# An antibody Fv against an RND efflux transporter subunit, change by change

The starting design was an antibody Fv that sat on a loop-rich surface of its target, the membrane fusion protein (MFP) subunit of an RND-family efflux transporter from Prosthecochloris. All structures here were computed, and every verdict on binding came from a prediction of the interface, not a measurement.

The target, possibly a single domain of the protein: MKYRTLCVVLALPLMLGACHPEQETSAPPEQEVVIAQVDGISEAVELPGDRMPGVAVPSDAVFRRGQLEGVQVVRGDGTVVIRWVRSGSAYDGMTEILSGIEQGEKVLFPYDLTVKEGYKAEQKQ

The starting design: VH: QVQLQQPGAEVVKPGASVRLSCKASGYTFKFSSINWVKQRPGQGLEWIGNILPGNGSTNHNEKFKSKATLTADTSSSTAYMQLSSLTSDDSAVYYCARYQSRYYGLGYWGQGTTLTVSS VL: DVQMTQSPASLSVSVGETVTITCRASENIEESLAWYQQKQGKSPQLLVYAADKLEAGVPSRFSGSGSGTQYSLKINSLQSEDFGSYYCQHGTYKSITFGSGTKLEIK

Predicted structure:
Amino acid sequence: MKYRTLCVVLALPLMLGACHPEQETSAPPEQEVVIAQVDGISEAVELPGDRMPGVAVPSDAVFRRGQLEGVQVVRGDGTVVIRWVRSGSAYDGMTEILSGIEQGEKVLFPYDLTVKEGYKAEQKQ
Amino acid sequence: QVQLQQPGAEVVKPGASVRLSCKASGYTFKFSSINWVKQRPGQGLEWIGNILPGNGSTNHNEKFKSKATLTADTSSSTAYMQLSSLTSDDSAVYYCARYQSRYYGLGYWGQGTTLTVSS
Amino acid sequence: DVQMTQSPASLSVSVGETVTITCRASENIEESLAWYQQKQGKSPQLLVYAADKLEAGVPSRFSGSGSGTQYSLKINSLQSEDFGSYYCQHGTYKSITFGSGTKLEIK
Repeated sequence: MKYRTLCVVLALPLMLGACHPEQETSAPPEQEVVIAQVDGISEAVELPGDRMPGVAVPSDAVFRRGQLEGVQVVRGDGTVVIRWVRSGSAYDGMTEILSGIEQGEKVLFPYDLTVKEGYKAEQKQ
Repeated sequence: QVQLQQPGAEVVKPGASVRLSCKASGYTFKFSSINWVKQRPGQGLEWIGNILPGNGSTNHNEKFKSKATLTADTSSSTAYMQLSSLTSDDSAVYYCARYQSRYYGLGYWGQGTTLTVSS
Repeated sequence: DVQMTQSPASLSVSVGETVTITCRASENIEESLAWYQQKQGKSPQLLVYAADKLEAGVPSRFSGSGSGTQYSLKINSLQSEDFGSYYCQHGTYKSITFGSGTKLEIK
């Protein structure tokens, strides 16, 4: 971040001479939306067979970061956010999500470490 | 038990095309990408590309984008790679392998198909 | 594309020695790195994933380490069955890059 020095000159007898260095603001340009081409977007679905209520996502959507587990959620406007979850059992290429995701929410799969929060996801043709 | 089954060998003439197959079993085929890897005799491994079988999405190493066409048939759990305009440089072993995000890599490999391009 | 620089290209060592193979990425790859062993005439086999996690069935004399751009595979007390080629690999599902390989020859 850059700043500019802004000096305030005030009449005596008060010393209010706080100079605000005005850094050259290279405050990042208003962030452009990065559009990421992704292989899959999957809807979180209820577990088959009328077991305990729950949702599942493709197993390759789930990633670990230290002790945390997460998925990349695609919001209605296409924007990707990280959602921290607690996973359960895996079955038939799907992983149960015990908390953090609701039925109908969309997730990227496979997990794509190059897709950052704020990017928009488009499924490849 | 995860298995990726490939034919052992193919012999083809220069200028022809060939379609190599990779039959998967023991996991849900449509949810994991199948990756193709080239290895020339005595050389290292080169990633060619992959396909996500459930929707047909592909990614290629740019070097192979015009050489290799990747397809998959989910009803038979089989991935295919077609190599076109074959030359002697295409003589190599071609592996298929399953990508899994938990590995950041390829946990299961086929035994490879040895392709010989010979006049 | 991430470039992977693997060294050494070859090693000639005796049974019982400890070897270290290194792999450097051109950028931070956040531990998205795997190691493979390939014995002569066989397909590669996964040894280590996520930089430091051993695949099931791999002997504990193998270990992976590293972070950021620098990664290593260590083989303690080398056994005769450990000869062959070793490859590091960085990958996302969109792009996979292998190191050039290390041929490990038993003296």

Binder residues carry H: for the heavy chain or L: for the light chain, and target residues have no prefix. Numbering runs sequentially along each chain and follows no antibody scheme.

In CDR-H1, H:Thr28 hydrogen-bonded to Asp92, while H:Phe31 lay against Pro58, Gly93 and Met94. CDR-H2 gathered around Asp39, with hydrogen bonds from H:Asn55, H:Ser57 and H:Asn59. In CDR-H3, H:Ser101 held Asp60, and H:Tyr104 rested on Tyr111 and Leu113. From CDR-L3, L:Tyr93 spanned Asp39, Pro110 and Asp112, and L:Lys94 formed a salt bridge with Asp112.

## The heavy chain at Asp39 and Asp60

The first mutant, H:Ser32Gln + H:Thr58Trp + H:Asn59Arg + H:Gln100Arg, ranked far worse than the starting design, which remained the incumbent, or best design so far. H:Asn59 had hydrogen-bonded to Asp39 and Lys124, and the backbone of H:Thr58 to Lys124, while H:Ser32 and H:Gln100 only grazed Asp60. The mutant could not be placed reliably, so its contacts are unknown. An arginine near Lys124 might be repelled, but all four side chains grew, and none can be blamed alone.

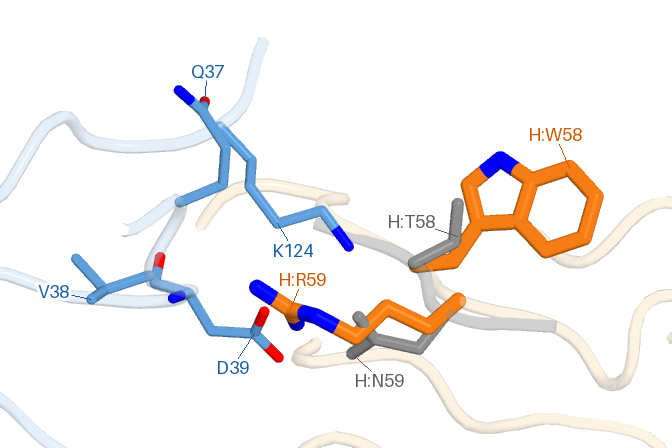
H:Asn59Arg and H:Thr58Trp are overlaid on the earlier pose near Asp39 and Lys124, with old side chains in gray, new ones in orange and target residues in blue. Here and below, any dashes link polar atoms that lie close in one sampled model; a bond that most other predictions lack is treated as absent in the text.

H:Ser101Arg was predicted to be strongly deleterious. The serine had nestled against Asp60, with hydrogen bonds involving the backbone of each residue. Arginine might seem a natural partner for aspartate, yet no dependable pose emerged. Such a close approach probably leaves little room for a long side chain.

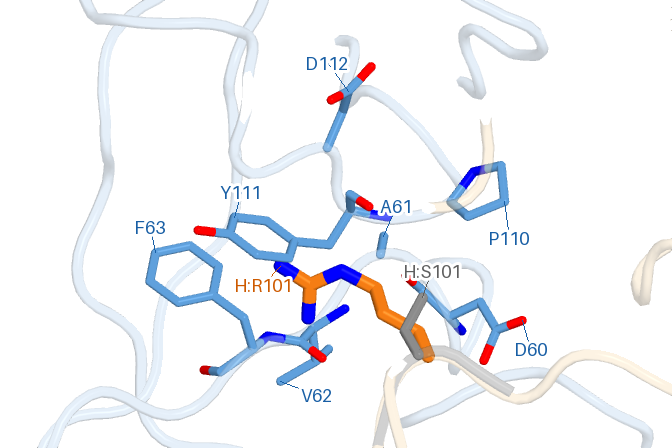
H:Ser101Arg is laid onto the earlier pose, among target residues including Asp60, Val62 and Tyr111.

On its own, H:Gln100Arg ranked far worse than the incumbent. The glutamine had made only glancing contact with Asp60, and the mutant's position was uncertain, so the contacts do not explain the drop. This change could have been enough to sink the first mutant, though that does not clear the other three.

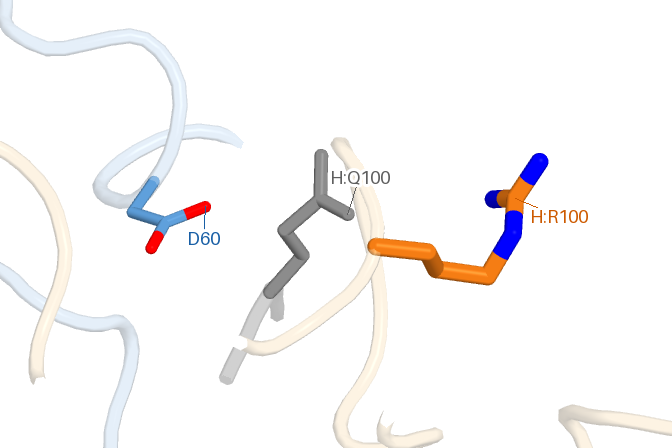
H:Gln100Arg is shown on the earlier pose beside Asp60.

H:Asn55Phe was predicted to be beneficial, and the mutant became the incumbent. A hydrogen bond to the backbone of Asp39 gave way to a ring lying against Asp39, Gly40 and Phe109. Elsewhere, H:Leu52 reached Pro110, and L:Glu30 gained a salt bridge with Arg65 and contact with Leu113. H:Thr28 lost a hydrogen bond to Asp92, and H:Phe31 left Pro58 and Gly93. Covering the nonpolar Phe109 may have helped, as may these wider shifts.

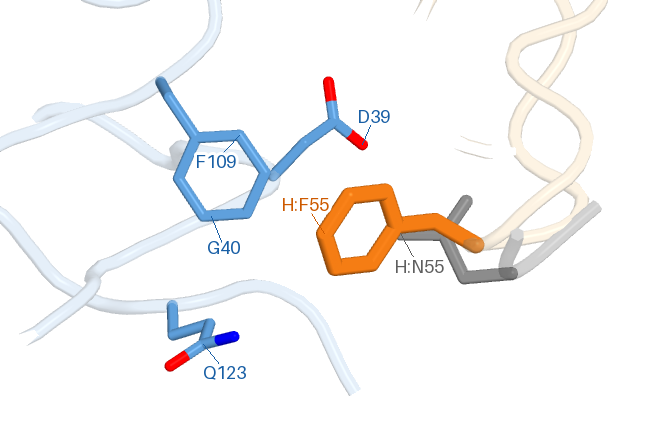
H:Asn55Phe appears with Asp39, Gly40, Phe109 and Gln123, the old binder superimposed on the new pose.

## Both chains around Phe109 to Leu113

H:Thr28Asp + H:Ser101Trp + L:Thr92Leu + L:Tyr93Asn was predicted to be very harmful. In the incumbent, the two threonines only skimmed the target, but H:Ser101 was hydrogen-bonded to Asp60, and L:Tyr93 bonded to Asp39 while covering Pro110 and Asp112. The mutant gave no trustworthy complex. Crowding by tryptophan at H:101 would agree with the arginine result there, although the other changes may have contributed.

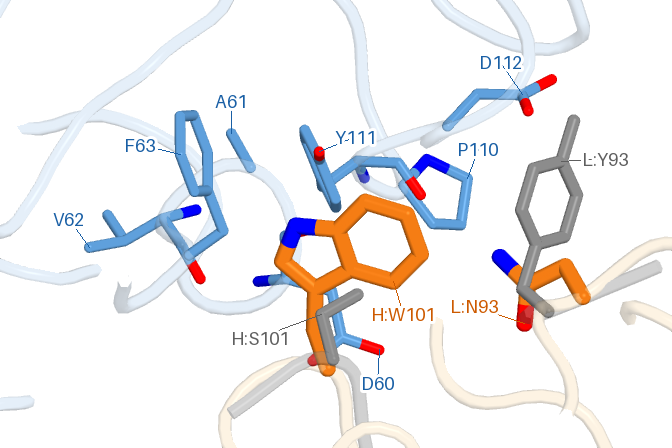
H:Ser101Trp and L:Tyr93Asn are mapped onto the earlier pose, with Asp60 to Phe63 and Pro110 to Asp112.

The combination H:Phe55Tyr + H:Ser57Gly + L:Glu30Asp + L:Tyr93Asp ranked far worse. It altered the ring on Phe109, removed a hydroxyl bonded to Asp39, shortened the partner of Arg65, and put an acid where tyrosine had touched Asp39 and Asp112. Repulsion from those two aspartates is plausible, but without a reliable pose or separate tests it remains an inference.

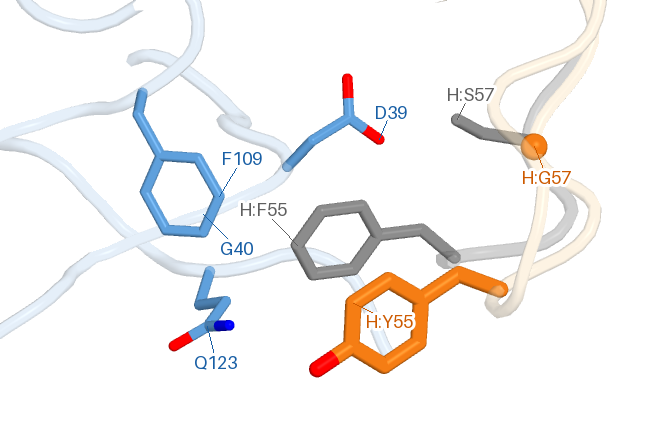
H:Phe55Tyr and H:Ser57Gly are set on the earlier pose near Asp39, Gly40 and Phe109.

H:Leu52Ile + H:Gln100Glu + H:Tyr104Phe + L:Ile96Phe was predicted to be deleterious. Isoleucine kept the leucine's contacts with Asp39 and Pro110, glutamate brushed Asp60 as glutamine had, and neither residue at L:96 consistently met the target. H:Phe104 stayed on Tyr111 but lacked the tyrosine's hydrogen bond to the backbone of Arg64. CDR-H1 gained contacts, while H:Phe55 slipped off Asp39. The missing hydroxyl is one possible cause, but it was not isolated.

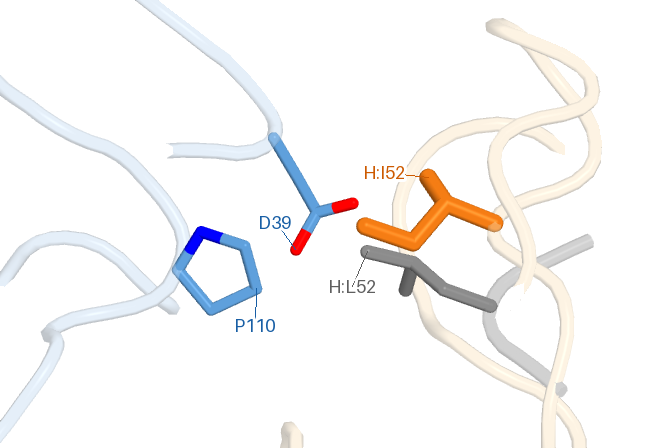
H:Leu52Ile is shown next to Asp39 and Pro110.

## Contacts of CDR-L2 and CDR-H1

L:Lys53Glu was predicted to be neutral and was not carried forward. The lysine had hydrogen-bonded to the backbone of Gly66, whereas the glutamate formed a salt bridge with Arg64. One polar contact apparently made up for the other, despite the reversed charge.

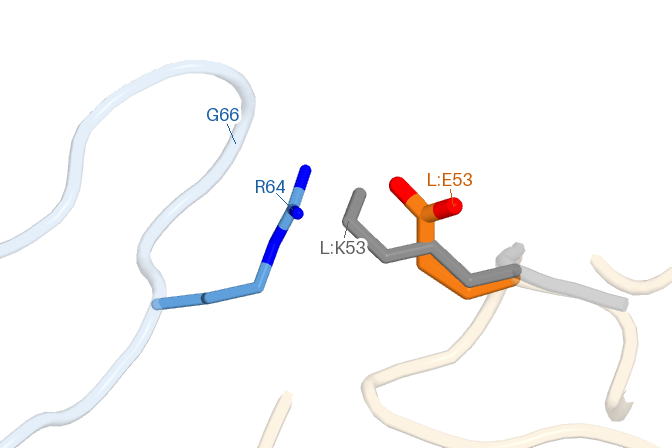
L:Lys53Glu is drawn with Arg64 and Gly66.

With H:Phe31Tyr, the design ranked about the same, and the incumbent stayed. Both rings leaned on Phe109, and the added hydroxyl found no steady partner, which suggests it was simply tolerated.

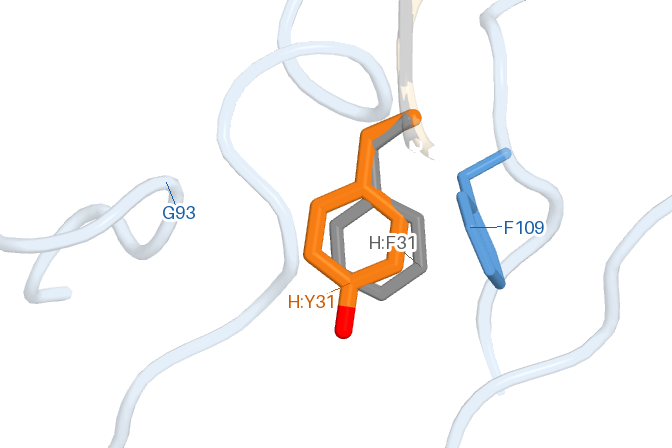
H:Phe31Tyr sits alongside Gly93 and Phe109.

## CDR-L3, the heavy loops and the surface around Asp112

L:Lys94Ser ranked worse than the incumbent. The lysine's salt bridge with Asp112 became a hydrogen bond from serine. The change also removed a positive charge close to Lys124, and several heavy-chain contacts shifted, with H:Phe55 leaving Asp39 and meeting Gln123. In this background, the salt bridge may have been worth more than the relief from repulsion.

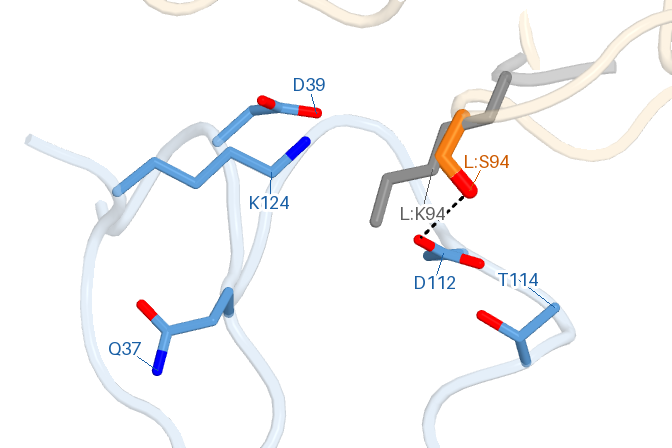
L:Lys94Ser is shown among Asp39, Asp112, Thr114 and Lys124.

For H:Lys30Thr + H:Gln100Glu + H:Tyr104Phe + H:Gly105Thr, the predicted effect was severely harmful. H:Lys30 and H:Gly105 had no lasting contact with the target, H:Gln100 had very little, and H:Tyr104 had engaged Arg64 and Tyr111. The mutant could not be positioned with confidence. Glycine allows backbone shapes that threonine disfavors, so CDR-H3 may have been distorted as well as losing a hydroxyl, but the four effects cannot be separated.

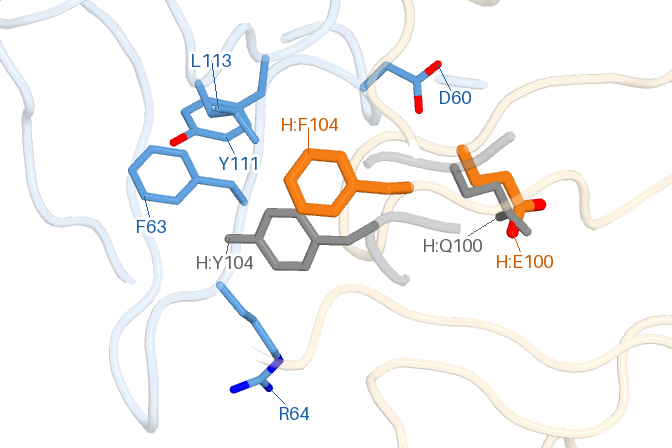
H:Tyr104Phe and H:Gln100Glu appear with Asp60, Arg64, Tyr111 and Leu113.

L:Tyr93Pro ranked better and joined H:Asn55Phe in the new incumbent. Proline kept the tyrosine's contacts with Pro110 and Asp112 but gave up those with Asp39, including a hydrogen bond. H:Phe31 regained Pro58, Gly93 and Met94, while CDR-H2 lost some contact with Asp39 and Pro110. A compact, rigid residue may have steadied CDR-L3 and let the Fv settle differently.

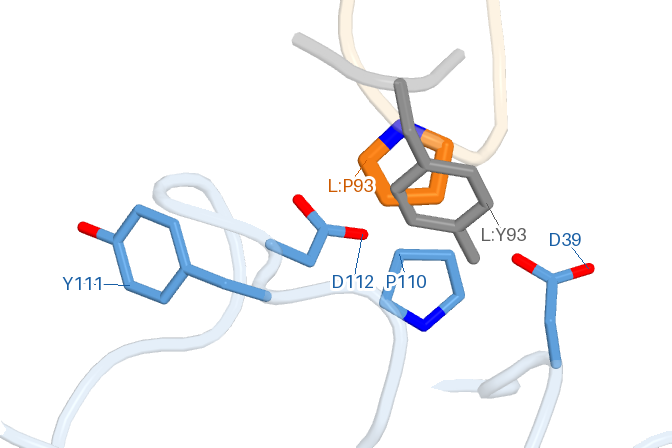
L:Tyr93Pro is seen with Asp39, Pro110, Tyr111 and Asp112.

H:Phe31Leu + H:Phe55Asn + H:Gln100Glu + L:Lys94Ser was predicted to be helpful, and all four changes passed into the incumbent. Leucine kept Gly93, Met94 and Phe109 but not Pro58. The restored H:Asn55 traded the ring's packing for its original hydrogen bond to the backbone of Asp39. H:Glu100 still only grazed Asp60, and L:Ser94 brushed Asp39, with the salt bridge to Asp112 gone. Elsewhere, H:Tyr99 came to rest on Pro110, and H:Ser57 lost a bond to the backbone of Asp39.

No single change can take the credit. Serine at L:94 had ranked worse alone, and asparagine at H:55 had ranked below phenylalanine. Either those preferences shifted in the new surroundings, which included L:Pro93, or the other changes outweighed them.

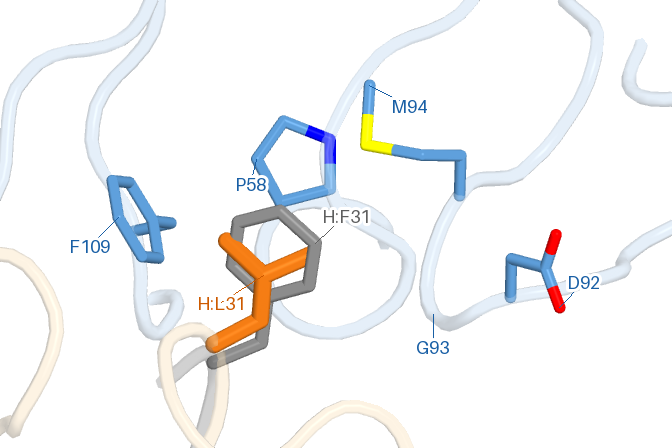
H:Phe31Leu is shown with Pro58, Gly93, Met94 and Phe109.

L:Pro93Met ranked far worse. Methionine touched Pro110 and reached Asp39, but lost the proline's contact with Asp112. L:Thr92 picked up Thr114, while H:Ser101 lost a hydrogen bond to Asp60. Both proline and tyrosine had covered Pro110 and Asp112 together, which a flexible chain may do less readily.

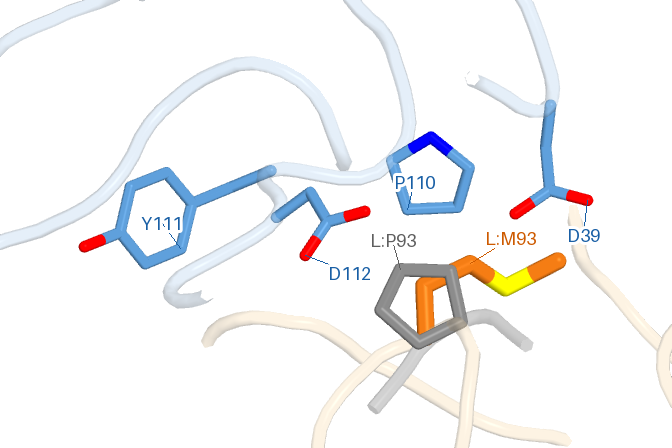
L:Pro93Met is drawn beside Asp39, Pro110, Tyr111 and Asp112.

## The whole interface

The best design overall carried H:Phe31Leu + H:Gln100Glu + L:Tyr93Pro + L:Lys94Ser, with H:55 back at its original asparagine. It ranked far better than the start, and its interface was predicted with confidence.

Its sequence: VH: QVQLQQPGAEVVKPGASVRLSCKASGYTFKLSSINWVKQRPGQGLEWIGNILPGNGSTNHNEKFKSKATLTADTSSSTAYMQLSSLTSDDSAVYYCARYESRYYGLGYWGQGTTLTVSS VL: DVQMTQSPASLSVSVGETVTITCRASENIEESLAWYQQKQGKSPQLLVYAADKLEAGVPSRFSGSGSGTQYSLKINSLQSEDFGSYYCQHGTPSSITFGSGTKLEIK

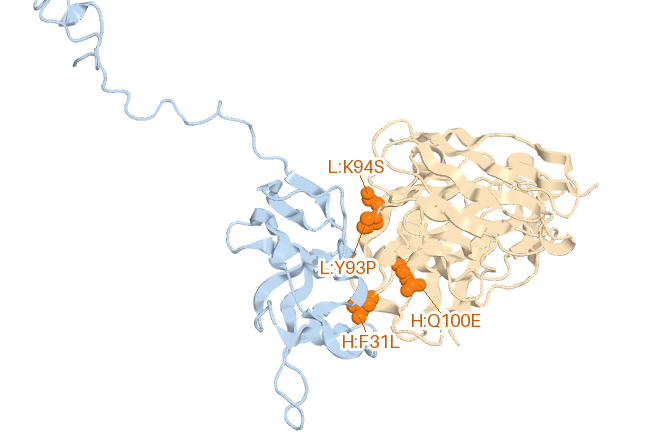
The final complex shows the target in pale blue and the binder in pale orange, with side chains that differ from the start as orange spheres.

The predictions favor a binder that meets Asp39 and Asp60 with small, neutral, polar side chains. H:Asn55 and H:Asn59 hydrogen-bonded to Asp39, H:Ser57 lay against it, and H:Ser101 anchored Asp60. Further polar links ran from H:Thr58 and H:Asn59 to Lys124, from H:Thr28 to the backbone of Asp92, and from L:Glu30 to Lys116.

For Met94 and the stretch from Phe109 to Leu113, they favor nonpolar and aromatic partners: H:Leu31 on Met94 and Phe109, H:Leu52 on Phe109, H:Tyr99 on Pro110, and H:Tyr104 on Tyr111 and Leu113. The best-supported choice is proline at L:93, against Pro110 and Asp112, which outranked both tyrosine and methionine in single changes. Choices at H:55 and L:94 are best judged together with the rest of the design.

The predictions argue against arginine at H:100 or H:101, however inviting Asp60 looks, and against methionine at L:93. More tentatively, since the evidence came only from combinations, they discourage tryptophan at H:101, aspartate or asparagine at L:93, and removing the hydroxyl of H:Tyr104.